# Shaping a nanobody against RNA polymerase subunit H

The surface this nanobody covers on DNA-directed RNA polymerase subunit H has two textures. A stretch of helix and loop sets acidic side chains beside a hydrophobic patch of isoleucine, leucine and proline. Next to it, a beta strand offers tyrosine rings and an arginine.

Target sequence: MRWKWLPYHEKLSMAQAKRELKALNIDIEELPLIKISDAVLIDMEERGVRIKVGDIIKISRNSKVAGEGYEYYRRVVL

Starting nanobody: QVQLQESGGGLVQAGGSLRLSCAAAGRTSNLKSMGWFRQAPGKEREFVGTMNLGGGTTYYADSVKGRFIISRDNAKNTVYLQMNSLKPEDTAVYYCAATLFGTVDAGAFNYWGQGTQVTVSS

Folding the sequences together gives this model.
Amino acid sequence: MRWKWLPYHEKLSMAQAKRELKALNIDIEELPLIKISDAVLIDMEERGVRIKVGDIIKISRNSKVAGEGYEYYRRVVL
Amino acid sequence: QVQLQESGGGLVQAGGSLRLSCAAAGRTSNLKSMGWFRQAPGKEREFVGTMNLGGGTTYYADSVKGRFIISRDNAKNTVYLQMNSLKPEDTAVYYCAATLFGTVDAGAFNYWGQGTQVTVSS
């Protein structure tokens, strides 16, 4: 599947992640997973963002073509 | 929290049709979309199509447009994949997947079935 653009990835603090997921009625244990070895996470670490197992990554994009979801979350695992 | 079970796979001749089912159980009220992926031997898993469970909007990979149709039965929490005009290239394990998010990004799909084999012979 080809994206029209690369989505933005950011690491959330655990407090912010819990707040945002509670607003969506989603438990952290329900999140889709991302391996710490994923190329996107490696790139984030090369740019100075420390990432560890258990961290919550927020994925978002800005699309003028409305109708697709803009945000989702993944939990870092080995 | 959500369990997905595919059924309906099998052997079919090229040009034929097959209908897959995916039954969802558990905490299904929060699901935003359900869909289908497939993986042929030696290849990466690829997107087939999804349905938004709120409004029923569907989205398909170019390779299956016009041949595959996703439908649902809300009373049974079941999504279907009707596969028509099957080609040997459609041979794969087909996976049902579901997401709590409103995106079609494969990384957002957090629930997966075990897969059902579809084999299309020439």
């Amino acid at each position: 599947m080809r994206w029209k653009w690369l989505p933005y990835h950011e690491k959330l603090s655990m407090a912010q992640a819990k707040r945002e997921l509670k607003a969506l009625n989603i438990d952290i244990e329900e999140l889709p997973l991302i391996k710490i070895s994923d190329a996107v996470l490696i790139d984030m670490e090369e740019r100075g963002v420390r990432i560890k197992v258990g961290d919550i990554i927020k994925i978002s994009r800005n699309s003028k073509v409305a109708g697709e979801g803009y945000e989702y979350y993944r939990r870092v695992v080995l | 929290q959500v369990q997905l079970q595919e059924s309906g796979g099998g052997l079919v001749q090229a040009g034929g049709s097959l209908r897959l089912s995916c039954a969802a159980a558990g905490r299904t009220s929060n699901l935003k979309s359900m869909g289908w992926f497939r993986q042929a031997p030696g290849k990466e898993r690829e997107f087939v199509g999804t349905m938004n469970l709120g409004g029923g909007t569907t989205y398909y990979a170019d390779s299956v447009k016009g041949r595959f149709i996703i439908s649902r039965d809300n009373a049974k929490n079941t999504v279907y994949l009707q596969m028509n005009s099957l080609k040997p290239e459609d041979t794969a394990v087909y996976y049902c997947a579901a997401t709590l998010f409103g995106t079609v990004d494969a990384g957002a799909f957090n629930y997966w079935g075990q897969g059902t084999q579809v084999t299309v012979s020439s």

Numbering is sequential along each chain, with no antibody scheme. The binder's CDR3 loop supplies most of the starting interface, with Phe101 nestled among the target's Ile26, Leu31, Pro32, Tyr72 and Tyr73. From CDR1, Arg27 forms salt bridges to the target's Asp27 and Glu30.

Each trial makes one or more substitutions in the template, the best design so far. All structures and binding changes here are computational predictions, not measurements.

## Trial 1: Asp105Leu

Asp105Leu, in CDR3, gives a predicted loss. The aspartate rests against the target's Tyr72 and hydrogen-bonds to it. Leucine keeps the packing and, along with binder Thr103, reaches target Tyr70, but its side chain cannot form a hydrogen bond. The added hydrophobic contact apparently fails to replace the polar one, and Asp105 stays.

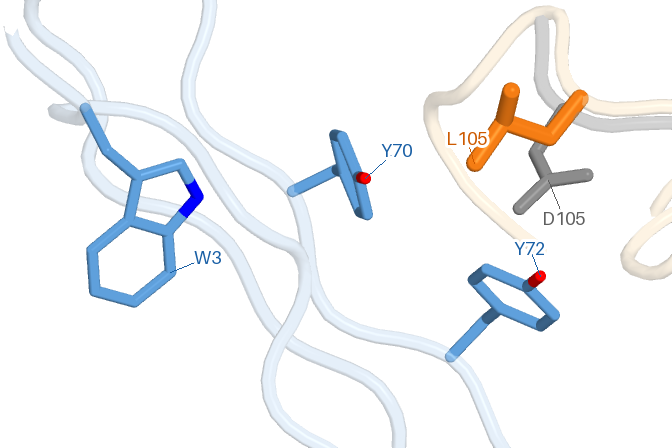
Asp105Leu near target Tyr70 and Tyr72, with the old side chain in gray, the new one in orange and target residues in blue. Each close-up shows one of several predicted models, with close polar atoms joined by dashes; some don't hold up in repeat predictions, and the text doesn't count them.

## Trial 2: Asn110Ala

With Asn110Ala, also in CDR3, predicted affinity increases. Asparagine hydrogen-bonds to the backbone of target Glu30 and leans on Pro32. Alanine keeps only the proline contact, and binder Asp105 loses its hydrogen bond to target Tyr72. The contacts alone do not explain the gain, though a small nonpolar group may sit more easily beside the proline ring. Ala110 enters the template.

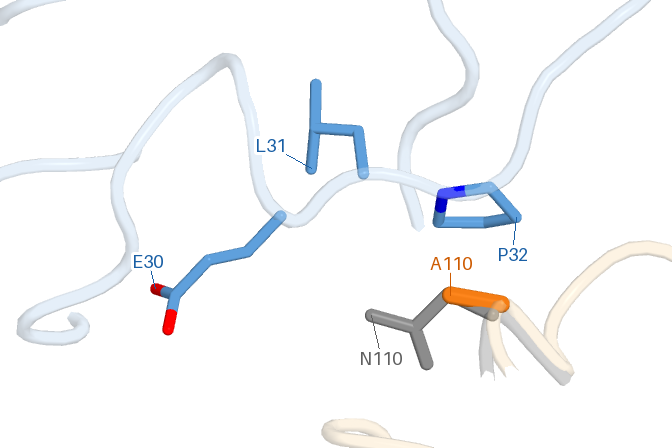
Asn110Ala beside target Glu30, Leu31 and Pro32.

## Trial 3: Asn30Asp

Asn30Asp, in CDR1, scores far below the template. The asparagine only grazes the target's Asn25 and Glu30, yet with aspartate the nanobody can no longer be placed reliably. The two side chains are nearly the same shape, so repulsion between the new negative charge and this acidic region is a plausible cause.

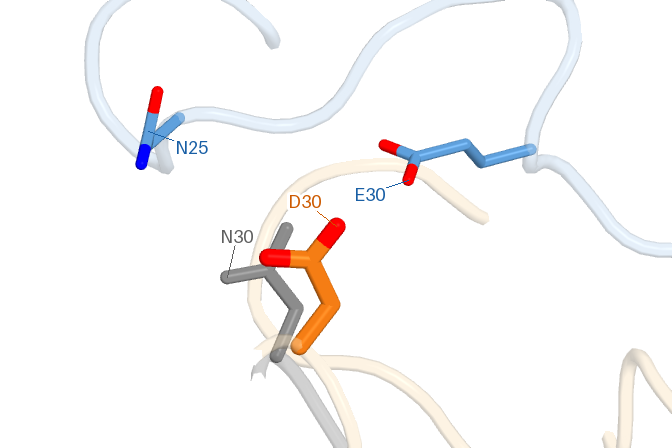
Asn30Asp laid onto the template's pose, near target Asn25 and Glu30.

## Trial 4: Gly102Ala

Gly102Ala leaves predicted affinity essentially unchanged. This CDR3 glycine brushes the target's Tyr70, while alanine makes similarly faint contact with Glu68. There seems to be room for a methyl group but little within its reach, and the template keeps glycine.

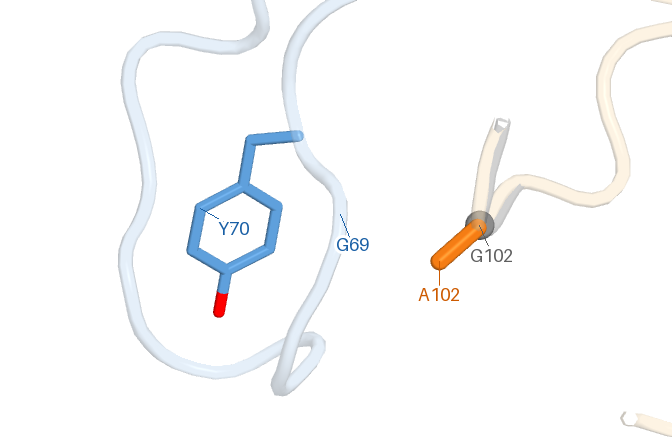
Gly102Ala next to target Gly69 and Tyr70.

## Trial 5: Ala108Trp/Ala110Val/Tyr111Thr

The CDR3 combination Ala108Trp/Ala110Val/Tyr111Thr brings a large predicted loss. In the template, Ala108 sits against target Tyr72, Ala110 meets target Pro32, and Tyr111 skims target Glu30. The variant yields no dependable complex. Enlarging both alanines may crowd a close fit, but the effects of the three substitutions cannot be separated here.

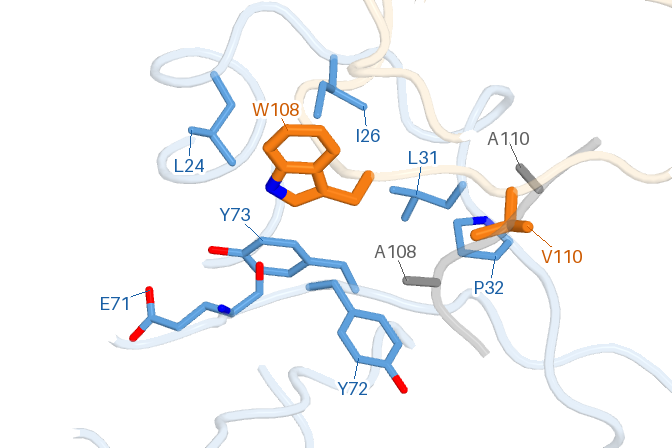
Ala108Trp and Ala110Val laid onto the template's pose, with target residues including Pro32, Tyr72 and Tyr73.

## Trial 6: Arg27Tyr/Phe101Tyr/Gly107Leu

Arg27Tyr/Phe101Tyr/Gly107Leu is predicted to weaken binding greatly, leaving the binding mode uncertain. Tyrosine at 27 removes the charge that pairs with target Asp27 and Glu30. Tyrosine at 101 brings a hydroxyl to the hydrophobic patch around target Leu31. Leucine at 107 adds bulk where the binder's backbone hydrogen-bonds to target Arg74. Any of these could be responsible.

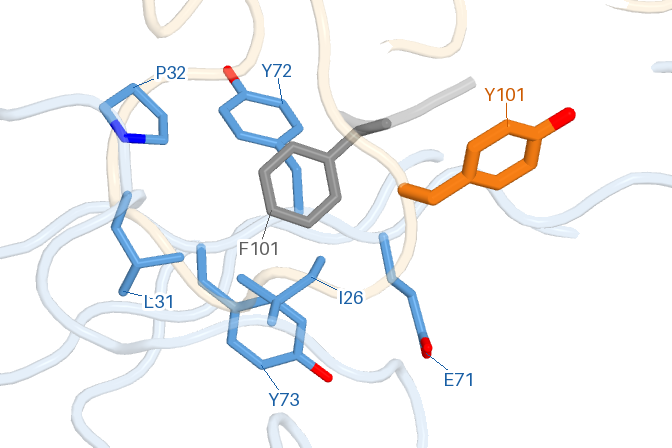
Phe101Tyr overlaid on the template's pose, among target Ile26, Leu31, Pro32, Tyr72 and Tyr73.

## Trial 7: Leu100Gly

Predicted affinity decreases sharply with Leu100Gly. This CDR3 leucine lies across the target's Ile26 and Glu30, whereas glycine hardly reaches Ile26. Binder Arg27 also loses its salt bridge to Glu30. A new hydrogen bond from binder Asn30 to target Asn25 and new packing of binder Tyr111 against target Glu30 do not compensate. Leucine probably both covers hydrophobic surface and steadies the loop.

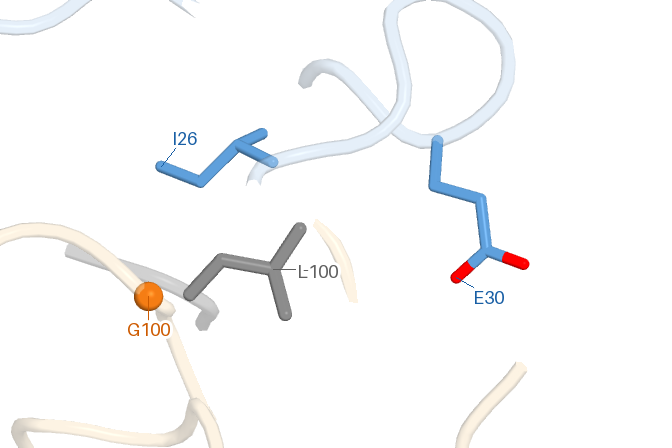
Leu100Gly opposite target Ile26 and Glu30.

## Trial 8: Phe109Met

Phe109Met scores below the template. Both side chains at this CDR3 position make only glancing contact with target Pro32, and the variant even restores the hydrogen bond from binder Asp105 to target Tyr72. The interface offers no clear explanation. Perhaps the rigid ring supports the loop better than flexible methionine does.

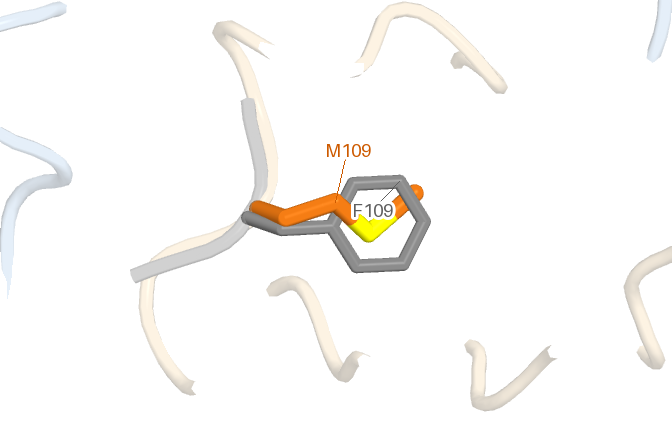
Phe109Met, with no target residue near enough to be drawn.

## Trial 9: Ala108Val

Ala108Val produces a large predicted loss. Alanine's methyl group fits against the target's Tyr72, and with valine no convincing bound arrangement emerges. Valine branches right beside the backbone, so the result suggests that CDR3 has very little spare room here.

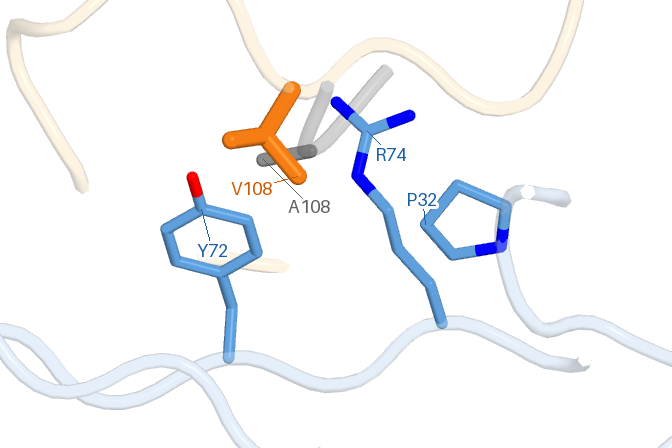
Ala108Val among target Pro32, Tyr72 and Arg74.

## Trial 10: Ala108Ile

Ala108Ile scores far below the template. As with valine, a design that holds alanine against target Tyr72 becomes one with no trustworthy placement. Isoleucine offers more hydrophobic surface, but that is presumably useless if the side chain cannot fit. Ala108 stays.

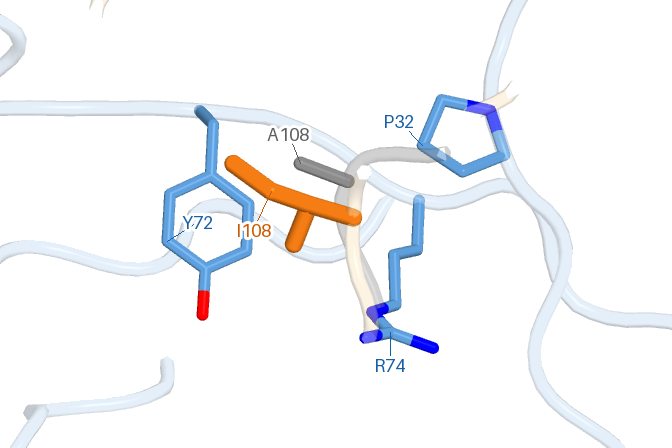
Ala108Ile with target Pro32, Tyr72 and Arg74.

## Trial 11: Ala110Tyr

Ala110Tyr is predicted to weaken binding substantially. Where alanine meets only target Pro32, tyrosine also contacts Glu30 and Leu31 and hydrogen-bonds to the backbone of Glu29. Binder Asp105 and Tyr111 gain hydrogen bonds to target Tyr72 and Glu30, respectively.

However, the template's salt bridge from Asp105 to target Arg61 disappears, as does the backbone hydrogen bond from Gly107 to target Arg74. The large ring may lever CDR3 away from the strands, trading valuable contacts for lesser ones.

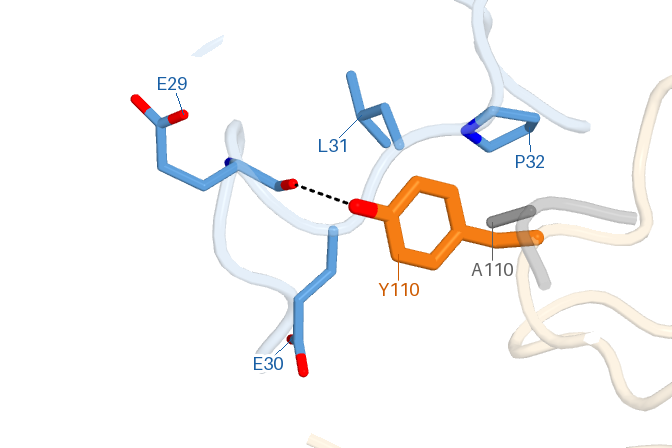
Ala110Tyr alongside target Glu29, Glu30, Leu31 and Pro32.

## Trial 12: Arg27Ile/Asn30Ala/Asp105Asn

With Arg27Ile/Asn30Ala/Asp105Asn, predicted affinity decreases steeply and the complex becomes poorly defined. Isoleucine cannot reproduce Arg27's salt bridges to target Asp27 and Glu30, and asparagine lacks the charge that pairs Asp105 with target Arg61. Binder Asn30 has only marginal contacts to lose. Removing charge pairs on both sides of the interface is a likely cause, although no substitution is tested alone.

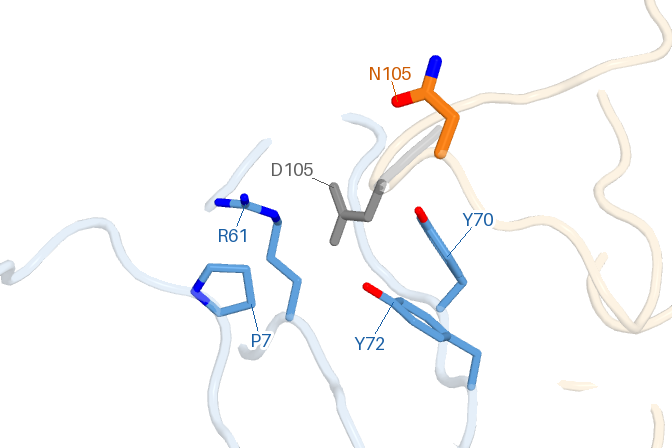
Asp105Asn near target Arg61, Tyr70 and Tyr72.

## Trial 13: Phe101Ala/Asp105Phe/Gly107Arg

Phe101Ala/Asp105Phe/Gly107Arg results in a large predicted loss, with no reliable position for the nanobody. Alanine at 101 removes the ring from the target's hydrophobic patch, and phenylalanine at 105 cannot form the salt bridge to target Arg61. Arginine at 107 introduces bulk and positive charge where glycine bonds to target Arg74. Each looks unfavorable, but their shares are unknown.

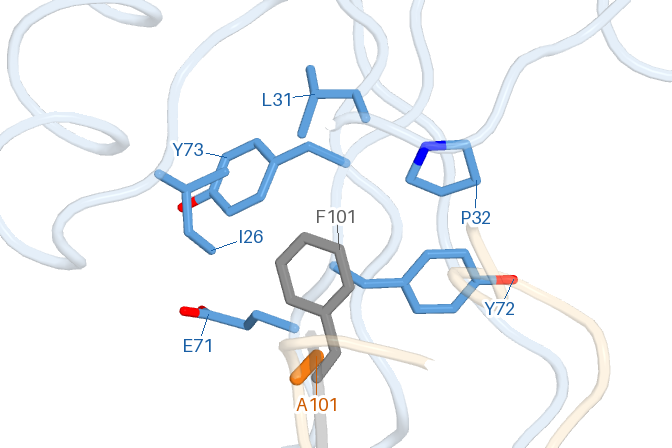
Phe101Ala laid onto the template's pose, among target Ile26, Leu31, Pro32, Tyr72 and Tyr73.

## Trial 14: Thr99Ser/Thr103Ala/Val104Leu

Thr99Ser/Thr103Ala/Val104Leu, all in CDR3, scores above the template. Position 99 has no persistent target contact before or after. Alanine at 103 keeps threonine's contact with target Tyr72 and adds Tyr70, while leucine at 104 reaches target Glu68, where valine has no steady partner. Binder Asp105 also recovers its hydrogen bond to Tyr72.

A smaller residue followed by a longer one may let the loop settle against the strand. The credit belongs to the group, and all three substitutions join Ala110 in the template.

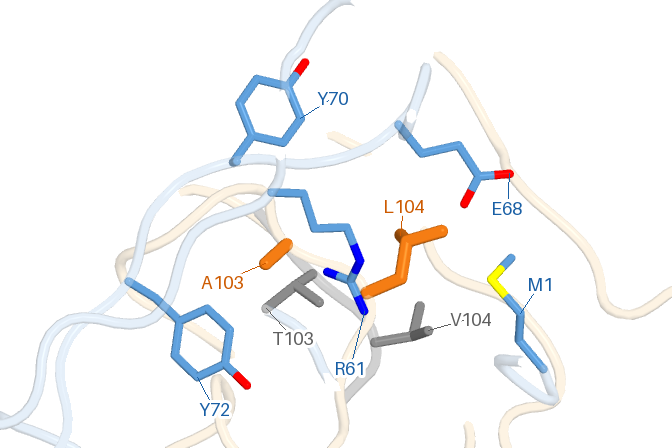
Thr103Ala and Val104Leu near target Arg61, Glu68, Tyr70 and Tyr72.

## Trial 15: Ala108Pro

Ala108Pro is predicted to weaken binding severely. Alanine still lies against target Tyr72 in this template, but the proline variant has no well-defined bound structure. Proline adds bulk, restricts the backbone and removes its amide hydrogen. Together with the valine and isoleucine results, this points to a tight spot that tolerates little reshaping.

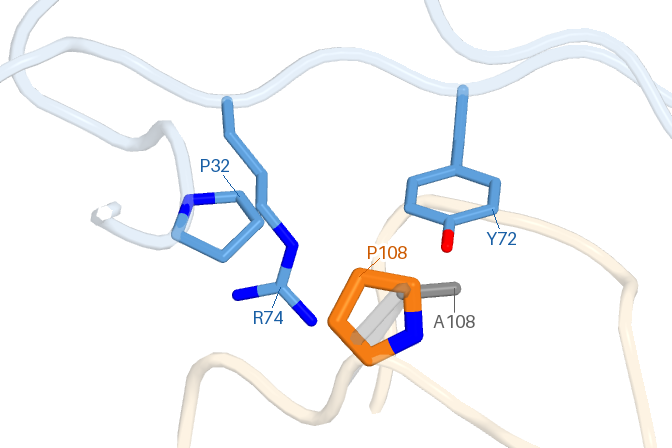
Ala108Pro beside target Pro32, Tyr72 and Arg74.

## Trial 16: Arg27Lys

Arg27Lys scores about level with the template. Arginine bridges to both Asp27 and Glu30 on the target, while lysine pairs only with Glu30. A positive charge near Glu30 may therefore be enough at this CDR1 position. The template retains arginine.

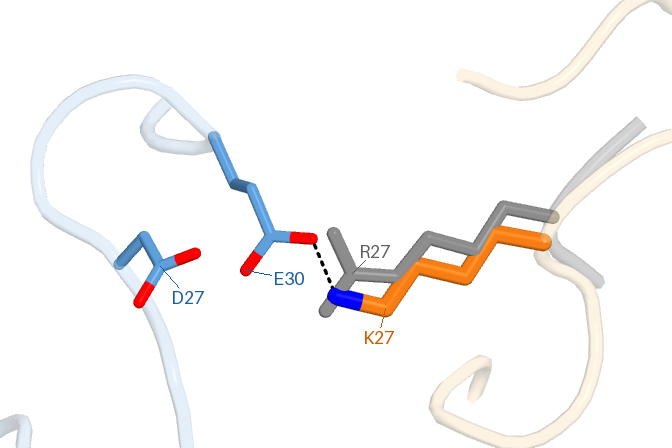
Arg27Lys facing target Asp27 and Glu30.

## Trial 17: Gly102Phe

Gly102Phe gives a predicted gain. Glycine has no consistent target contact in this template, whereas phenylalanine lies against the target's Ala66 and Tyr70. Other binder residues join in: Leu104 meets target Val65, and Tyr59 in CDR2 contacts both Val65 and Ala66. The ring seems to span a gap that alanine's methyl group cannot, extending the hydrophobic interface onto this target loop. Phe102 is carried forward.

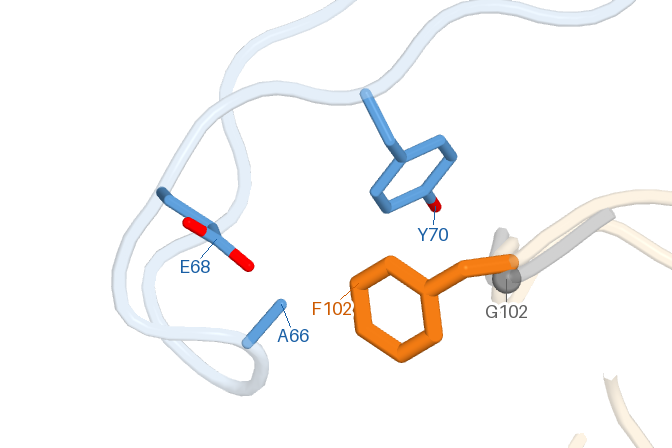
Gly102Phe with target Ala66, Glu68 and Tyr70.

## Trial 18: Asp105Glu

Asp105Glu makes no appreciable difference to predicted affinity. Either acid forms a salt bridge with target Arg61, hydrogen-bonds to Tyr70 and Tyr72, and rests against these same residues. The site appears to accept a longer side chain provided the carboxylate remains, consistent with the predicted loss for leucine. Aspartate stays.

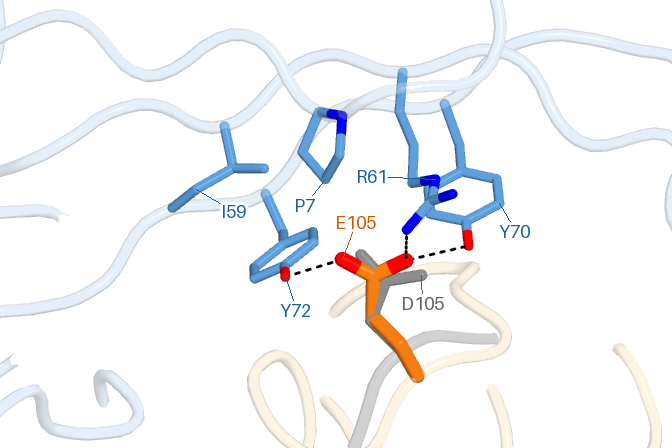
Asp105Glu among target Ile59, Arg61, Tyr70 and Tyr72.

## The final design: Thr99Ser/Gly102Phe/Thr103Ala/Val104Leu/Asn110Ala

The best design combines the substitutions from trials 2, 14 and 17. It scores far above the starting nanobody, and its interface is predicted with confidence.

Final nanobody: QVQLQESGGGLVQAGGSLRLSCAAAGRTSNLKSMGWFRQAPGKEREFVGTMNLGGGTTYYADSVKGRFIISRDNAKNTVYLQMNSLKPEDTAVYYCAASLFFALDAGAFAYWGQGTQVTVSS

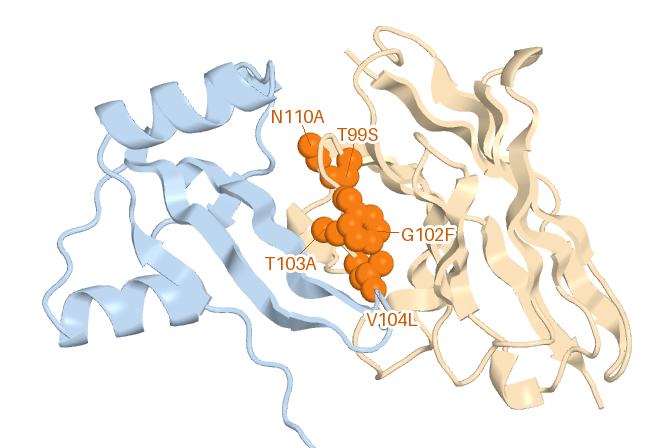
The final complex, with the target in pale blue, the binder in pale orange and side chains that differ from the start as orange spheres.

## What this target wants from a binder

The predictions favor a hydrophobic CDR3 core, with Leu100 covering target Ile26 and Phe101 filling the patch around target Leu31, Pro32 and Tyr73. An aromatic ring at binder position 102 extends that core toward the target's Val65, Ala66 and Tyr70, accompanied by Ala103, Leu104 and Tyr59 on the binder.

Around the core, they favor complementary charges: arginine or lysine at binder position 27 for target Glu30, and aspartate or glutamate at 105 for target Arg61 and the nearby tyrosines. Where CDR3 runs close to the target, small residues score best, with Gly107 bonding to target Arg74, Ala108 against Tyr72 and Ala110 against Pro32.

The changes to avoid, by these predictions, are a negative charge at binder position 30, loss of the Leu100 side chain or the Phe109 ring, a hydrophobic replacement at 105, branched residues or proline at 108, and a large ring at 110.